# Mutational analysis of a minibinder against a Prevotellaceae aspartyl protease family protein

The target was an aspartyl protease family protein from Prevotellaceae, or possibly one domain of it.

Target sequence: MESKALFSITFREPVRQLFSYVNIIHPITGQAKKIIALWDTGCTTSVITAPLAQELQLTQKDLSTFRGLGTVQQRPTYNLLLQFQKNIPAVPLHVVETDFIENEIDMLIGMDLIIQGDFHITGKDGNISFSFDYKGYQYPVLSTT

Starting binder sequence: MKRTRTRLVAAEYLSKNEDGSLSIAKQLFRGARNVRVLSARRVDSDDDDEEFYYVTVEYEPAV

All structures and changes in binding described here were computed, and none was measured.

## Trial 1: L8Y and S45D

L8Y enlarged a first-strand binder leucine that packed against target F19, S20 and Y21, while S45D added charge to a loop serine that grazed target S8, I9 and Q85. The pair was predicted to weaken binding severely and was discarded. No reliable pose emerged. Tyrosine may have been too bulky for the leucine's site, although the aspartate could also have been responsible.

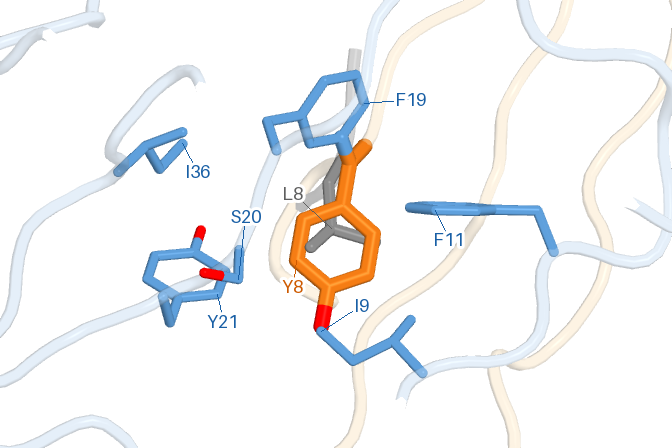
L8Y beside target F19, S20 and Y21, with the old side chain gray, the new one orange and target residues blue. Dashes in these pictures mark polar contacts in a single prediction; the text goes by what most predictions agree on, which may be fewer bonds.

## Trial 2: A10P and V43D

Binder A10, in the first strand, rested on target Y21, and the loop residue V43 lay against target F11. With A10P and V43D, expected affinity fell sharply, so neither was kept. The binder could not be placed with confidence. Proline can disrupt a strand and aspartate is a poor partner for a phenyl ring, making either a plausible cause.

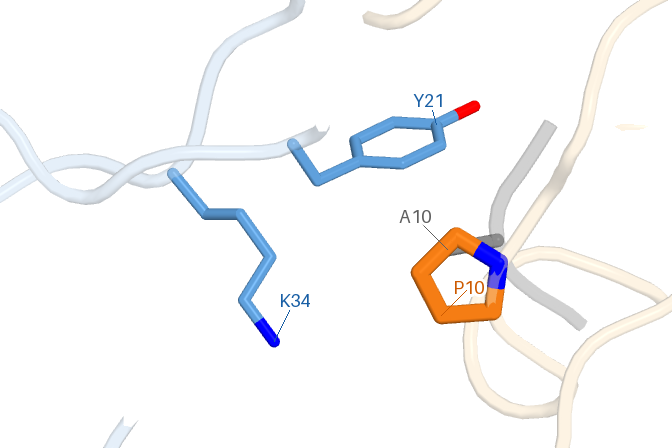
A10P with target Y21 and K34.

## Trial 3: L8I and F29H

L8I moved the branch point of the binder side chain that contacted target F19, S20 and Y21. F29H replaced a loop residue at the fringe of target N103 and E104. Predicted binding was essentially unchanged, and the parent sequence was retained.

In a shifted pose, I8 packed only against target F19, H29 had no stable partner, and binder R7 lost target F19 and Y21. New contacts, including a salt bridge from binder K26 to target D106, may have offset these losses.

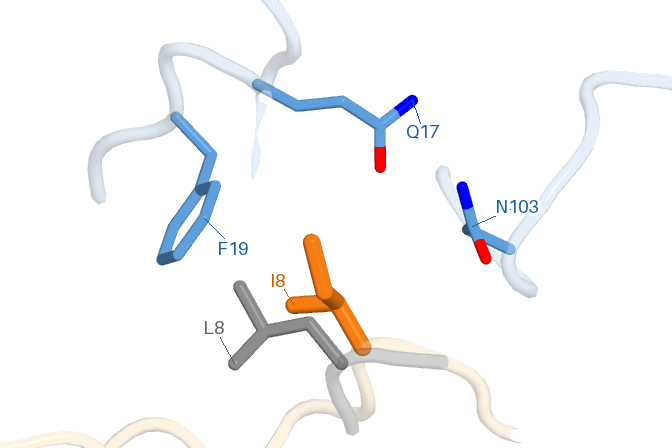
L8I with target Q17, F19 and N103.

## Trial 4: R7Y and R41E

R7Y replaced a binder arginine that packed against target F19 and I36 and hydrogen-bonded to target Y21. R41E reversed the charge of a fourth-strand residue salt-bridged to target E13. Together they were expected to reduce affinity greatly and were dropped. The model gave no dependable pose. Repulsion from target E13 was a likely contributor, but its effect could not be separated from that of the rigid ring at binder position 7.

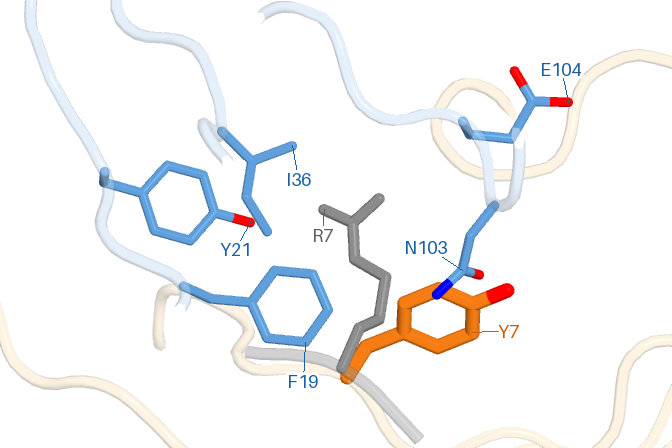
R7Y with target F19, Y21, I36, N103 and E104.

## Trial 5: A10N and E12L

A10N put a polar amide where the binder's alanine met target Y21, and E12L removed a loop glutamate that formed a salt bridge with target K34. This variant was predicted to weaken binding and was set aside.

Binder N10 both packed against and hydrogen-bonded to target Y21, but L12 made no persistent contact. The pose also moved, separating binder R7 from target F19 and Y21. The new hydrogen bond apparently did not make up for these losses and the missing salt bridge.

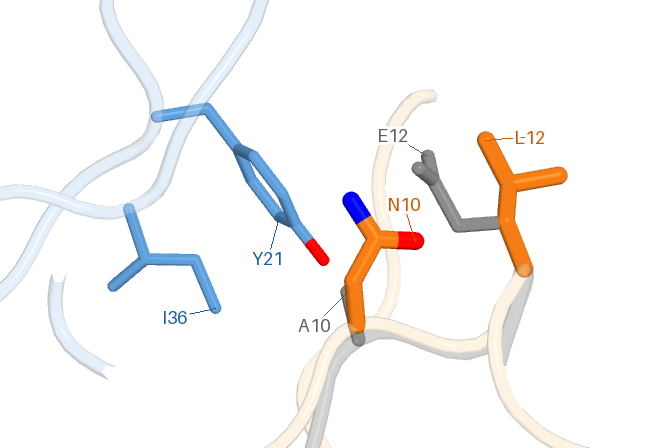
A10N and E12L with target Y21 and I36.

## Trial 6: E12L and Y54R

E12L again removed the binder's salt bridge from position 12 to target K34. It was combined with Y54R, at a fifth-strand tyrosine that lay across target F11, E13, V15 and F19. A large reduction in affinity was expected, and the parent sequence stood. No credible complex was obtained. The variant had given up both a charge pair and an aromatic ring over a mostly nonpolar patch, and either might have mattered.

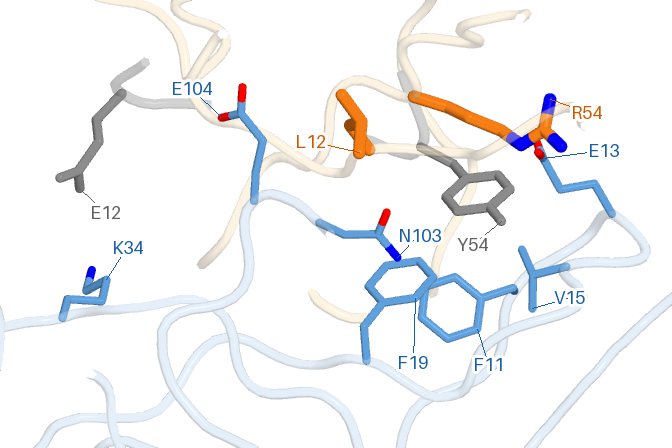
Y54R and E12L with target F11, E13, V15, F19 and K34.

## Trial 7: L28V

L28V shortened a binder loop residue that only brushed target Y21 and E104. The mutation was predicted to strengthen binding, and the variant became the parent sequence. V28 remained marginally in contact with target E104, while binder L8 gained packing against target I36. The benefit may therefore have been indirect, with the smaller side chain letting the first strand settle more closely.

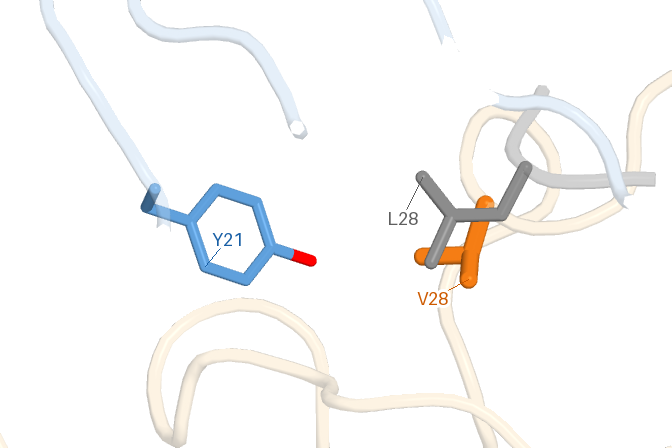
L28V with target Y21.

## Trial 8: R30K and D46S

R30K altered a binder loop residue just within reach of target E104. D46S altered one that formed a salt bridge with target K4, packed against target F7 and S8, and hydrogen-bonded to target S8 and Q85. The combination was expected to enhance affinity, and both mutations were carried forward.

S46 gave up the salt bridge but stayed against target F7 and kept its bonds to the target S8 backbone and to Q85. The backbones of binder S46 and D47 now also bonded to target Q85, and that of K30 to target E104. A small, neutral hydrogen-bonding residue may have fitted the target's strand edge better, although neither mutation was tested alone.

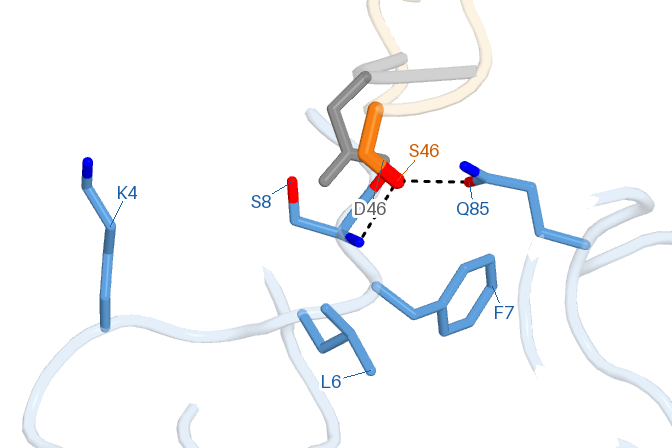
D46S with target K4, L6, F7, S8 and Q85.

## Trial 9: L8I and S46G

Binder L8 now contacted target F19, S20, Y21 and I36, and S46 held a loop against target F7, S8 and Q85. Introducing L8I and S46G was predicted to weaken binding substantially, and both were rejected.

The binder shifted, leaving I8 against target F19 alone and G46 without a lasting contact. Because L8I had been tolerated in trial 3, suspicion fell on glycine, which lacks the hydroxyl and loosens the backbone. The parent sequence and accompanying mutation differed, however, so this remained an inference.

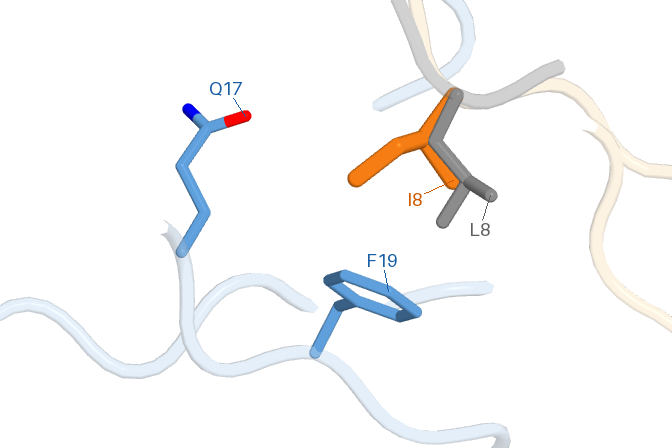
L8I with target Q17 and F19.

## Trial 10: R7K

R7K kept the positive charge of a binder residue that packed against target F19, I36 and N103 and hydrogen-bonded to target Y21 and the E104 backbone. Expected affinity declined, and arginine was retained.

Lysine preserved the I36 contact and the backbone bond and added a salt bridge to target E104, but lost target F19, Y21 and N103. Charge alone thus seemed insufficient. Arginine's flat guanidinium group was probably better able to pack and hydrogen-bond at once.

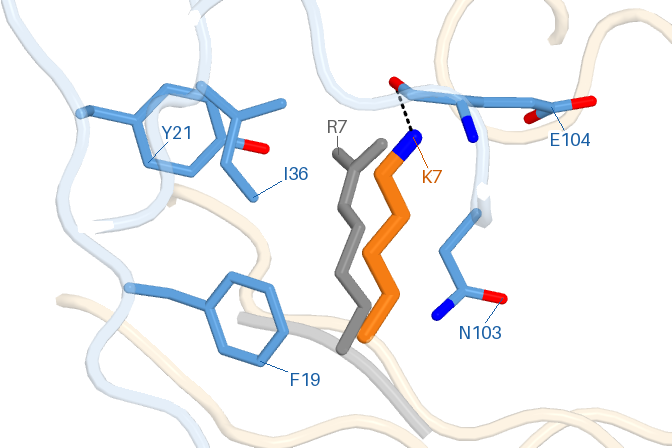
R7K with target F19, Y21, I36, N103 and E104.

## Trial 11: R42P

R42P placed proline in the binder's fourth strand, where arginine had made only glancing contact with target R12. No appreciable change in binding was predicted, and the mutation was not adopted. Proline was equally peripheral, suggesting that this side chain contributed little to the interface.

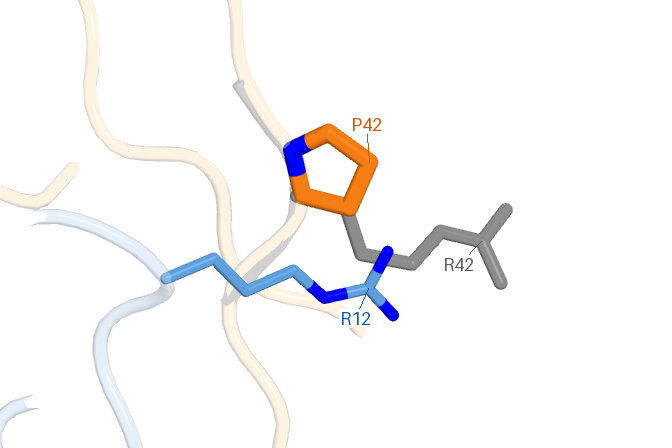
R42P with target R12.

## Trial 12: Y54K

Y54K exchanged the binder ring covering target F11, E13, V15 and F19 for a flexible, charged chain. It was predicted to weaken binding markedly and was discarded.

K54 formed a salt bridge with target E13 and still touched V15, but no longer reached either phenylalanine. Binder R7 also lost its hydrogen bond to target Y21. Consistent with the arginine variant in trial 6, pairing with the nearby acid appeared a poor substitute for aromatic packing.

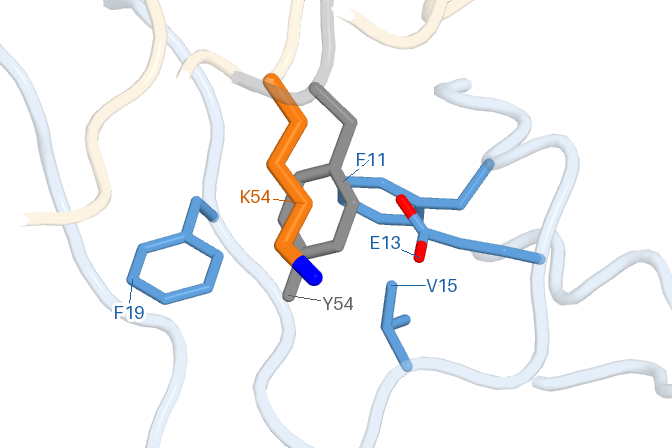
Y54K with target F11, E13, V15 and F19.

## Trial 13: E12L

E12L was now made alone, removing the binder glutamate paired with target K34. The expected loss of affinity was large, and the parent sequence was left intact. No trustworthy pose was found. This isolated position 12 as important, most likely because leucine cannot complement the lysine's charge. The milder decline in trial 5 may have reflected help from binder N10 or the different parent sequence.

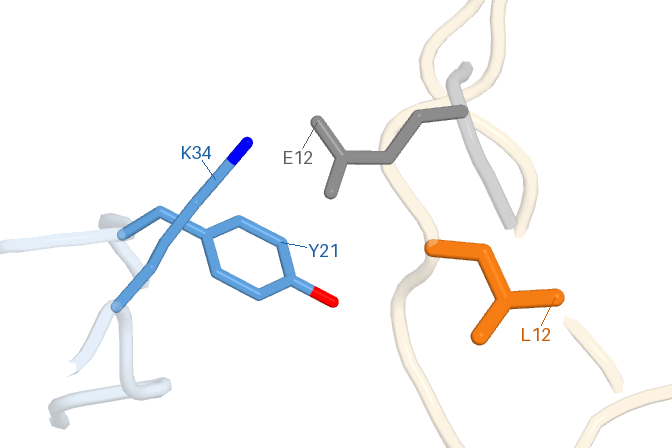
E12L with target Y21 and K34.

## Trial 14: D44L and Y54H

Binder D44, in a loop, paired its backbone with target T10 and its carboxylate with target R12, while Y54 covered target F11, E13, V15 and F19. D44L and Y54H together were predicted to weaken binding and were not kept.

L44 preserved the backbone bond but could only pack against target R12. H54 contacted target F11 and hydrogen-bonded to E13, yet lost V15 and F19. Both the missing salt bridge and the smaller ring could have contributed. The decline was milder than with Y54K, which fitted a preference for a ring here.

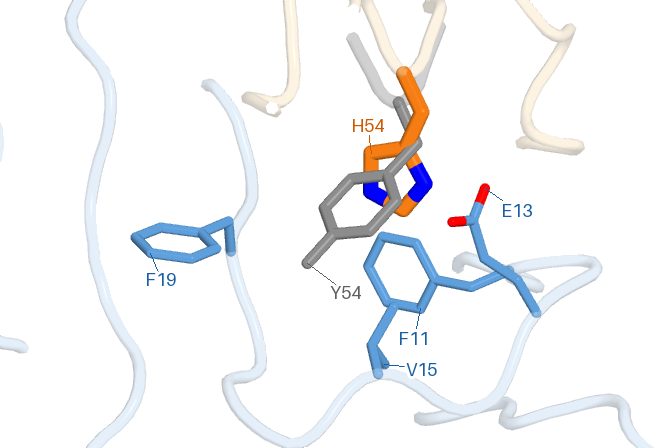
Y54H with target F11, E13, V15 and F19.

## Trial 15: R5E and R7M

R5E and R7M removed positive charge from the binder's first strand. R5 had packed against and hydrogen-bonded to target N103, and R7 had spanned target F19, Y21, I36, N103 and E104. The pair was expected to reduce affinity, so both arginines stayed.

In the displaced pose, E5 had no consistent partner and M7 touched only target N103 and E104. Glutamate may have been unfavorable near the acidic target E104, and methionine could not reproduce arginine's hydrogen bonds.

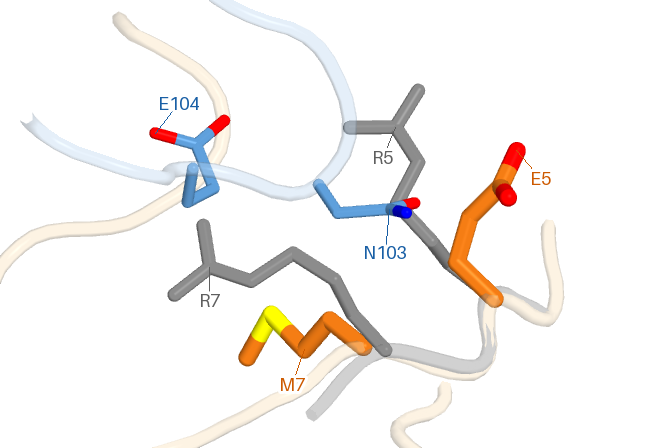
R7M and R5E with target N103 and E104.

## Trial 16: F29G and E50K

F29G removed a binder side chain that skirted target N103 and E104, and E50K reversed the charge of a loop residue salt-bridged to target K34. Binding was predicted to weaken considerably, and the variant was abandoned.

The binder adopted a different pose, with K50 against target Y21 and K34 and no stable contact from G29. Replacing attraction to K34 with repulsion was a plausible cause, in keeping with trial 13, though glycine may also have destabilized its loop.

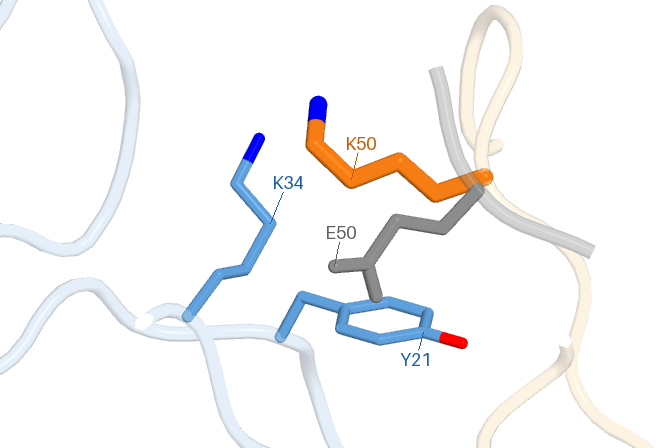
E50K with target Y21 and K34.

## Trial 17: L8I and F29Q

L8I reshaped the binder residue lying against target F19, S20, Y21 and I36, and F29Q made the residue bordering target N103 and E104 polar. Lower affinity was expected, and neither mutation was retained.

I8 contacted target Q17 and F19, while Q29 only grazed target F100. Every L8I variant had thus shifted the pose and lost this residue's packing with target S20 and Y21. Isoleucine's branch near the backbone probably fitted differently, but it was never tested alone and the predicted cost varied from negligible to large.

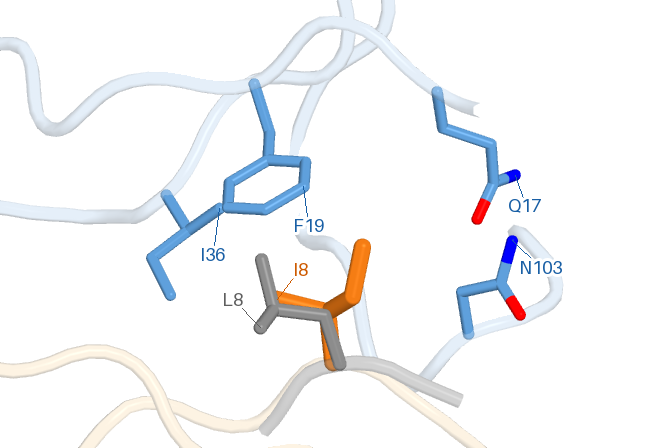
L8I with target Q17, F19, I36 and N103.

## Trial 18: T6S and R42P

T6S removed a methyl group from a first-strand binder residue whose backbone hydrogen-bonded to target N103. It was paired with R42P, at the margin of target R12. The two were predicted to strengthen binding and entered the parent sequence.

Contacts at both positions were unchanged and offered no explanation. Since R42P alone had been neutral on the same parent sequence, the gain probably came from T6S or from the combination.

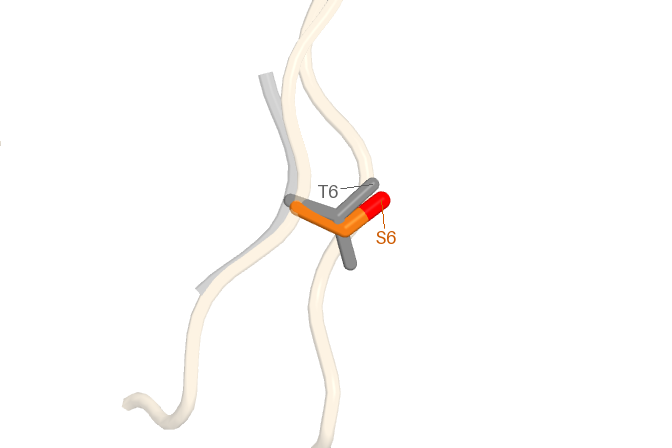
T6S, with no target residue close enough to be drawn.

## Trial 19: A32S

A32S added a hydroxyl to a binder loop residue in faint contact with target E104. Expected affinity stayed about the same, and alanine was kept. Serine also made only faint contact, so its hydroxyl apparently found no useful partner.

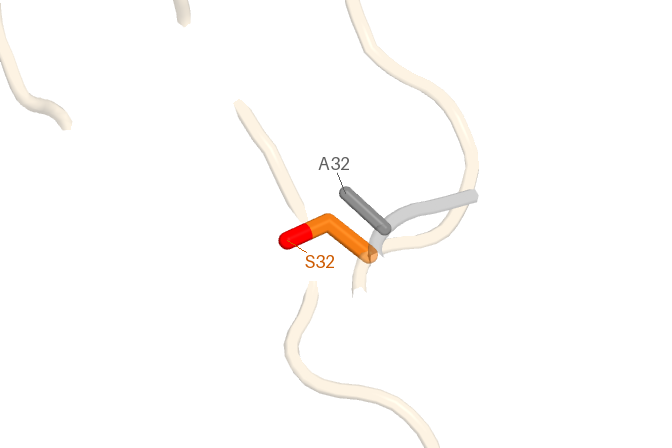
A32S, with no target residue near enough to be shown.

## Final design and features favored by the predictions

The best design came from trial 18 and carried T6S, L28V, R30K, R42P and D46S. Its interface was modelled with confidence, and it was predicted to bind much more strongly than the starting design.

Final binder sequence: MKRTRSRLVAAEYLSKNEDGSLSIAKQVFKGARNVRVLSARPVDSSDDDEEFYYVTVEYEPAV

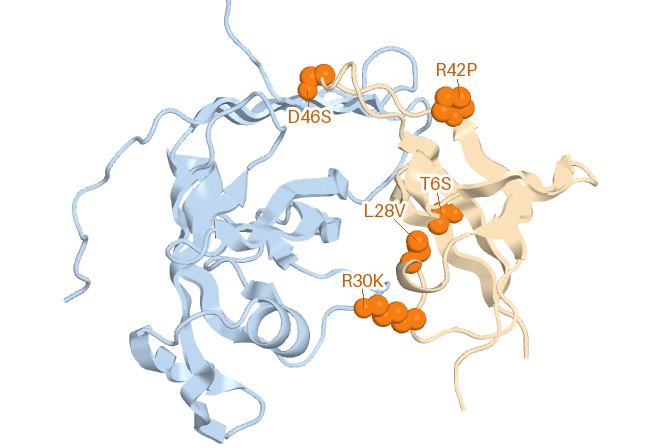
The final complex, with the target pale blue, the binder pale orange and side chains that differ from the start as orange spheres.

The predictions favored close packing over target F11, V15, F19, Y21 and I36. On the binder, this meant leucine at position 8, tyrosine at 54 and arginine at 7, supported by A10, Y13, V43 and F52. Lysine at 7 or 54 was predicted to weaken binding despite forming new salt bridges.

Around this patch, the favored design matched the target's charges. Binder E12 and E50 met target K34, binder R41 met target E13, binder D44 met target R12, and binder R5 lay by target N103 and E104. Of these, only E12 was tested alone. Serine at binder position 46 suited the hydrogen bonds to target S8 and Q85.

The predictions argued against losing these charge pairs or the broad ring at binder position 54. Less directly, they disfavored proline at 10, glycine at 46 and reshaping position 8. The predicted gains came from modest mutations outside the central patch that left its packing in place.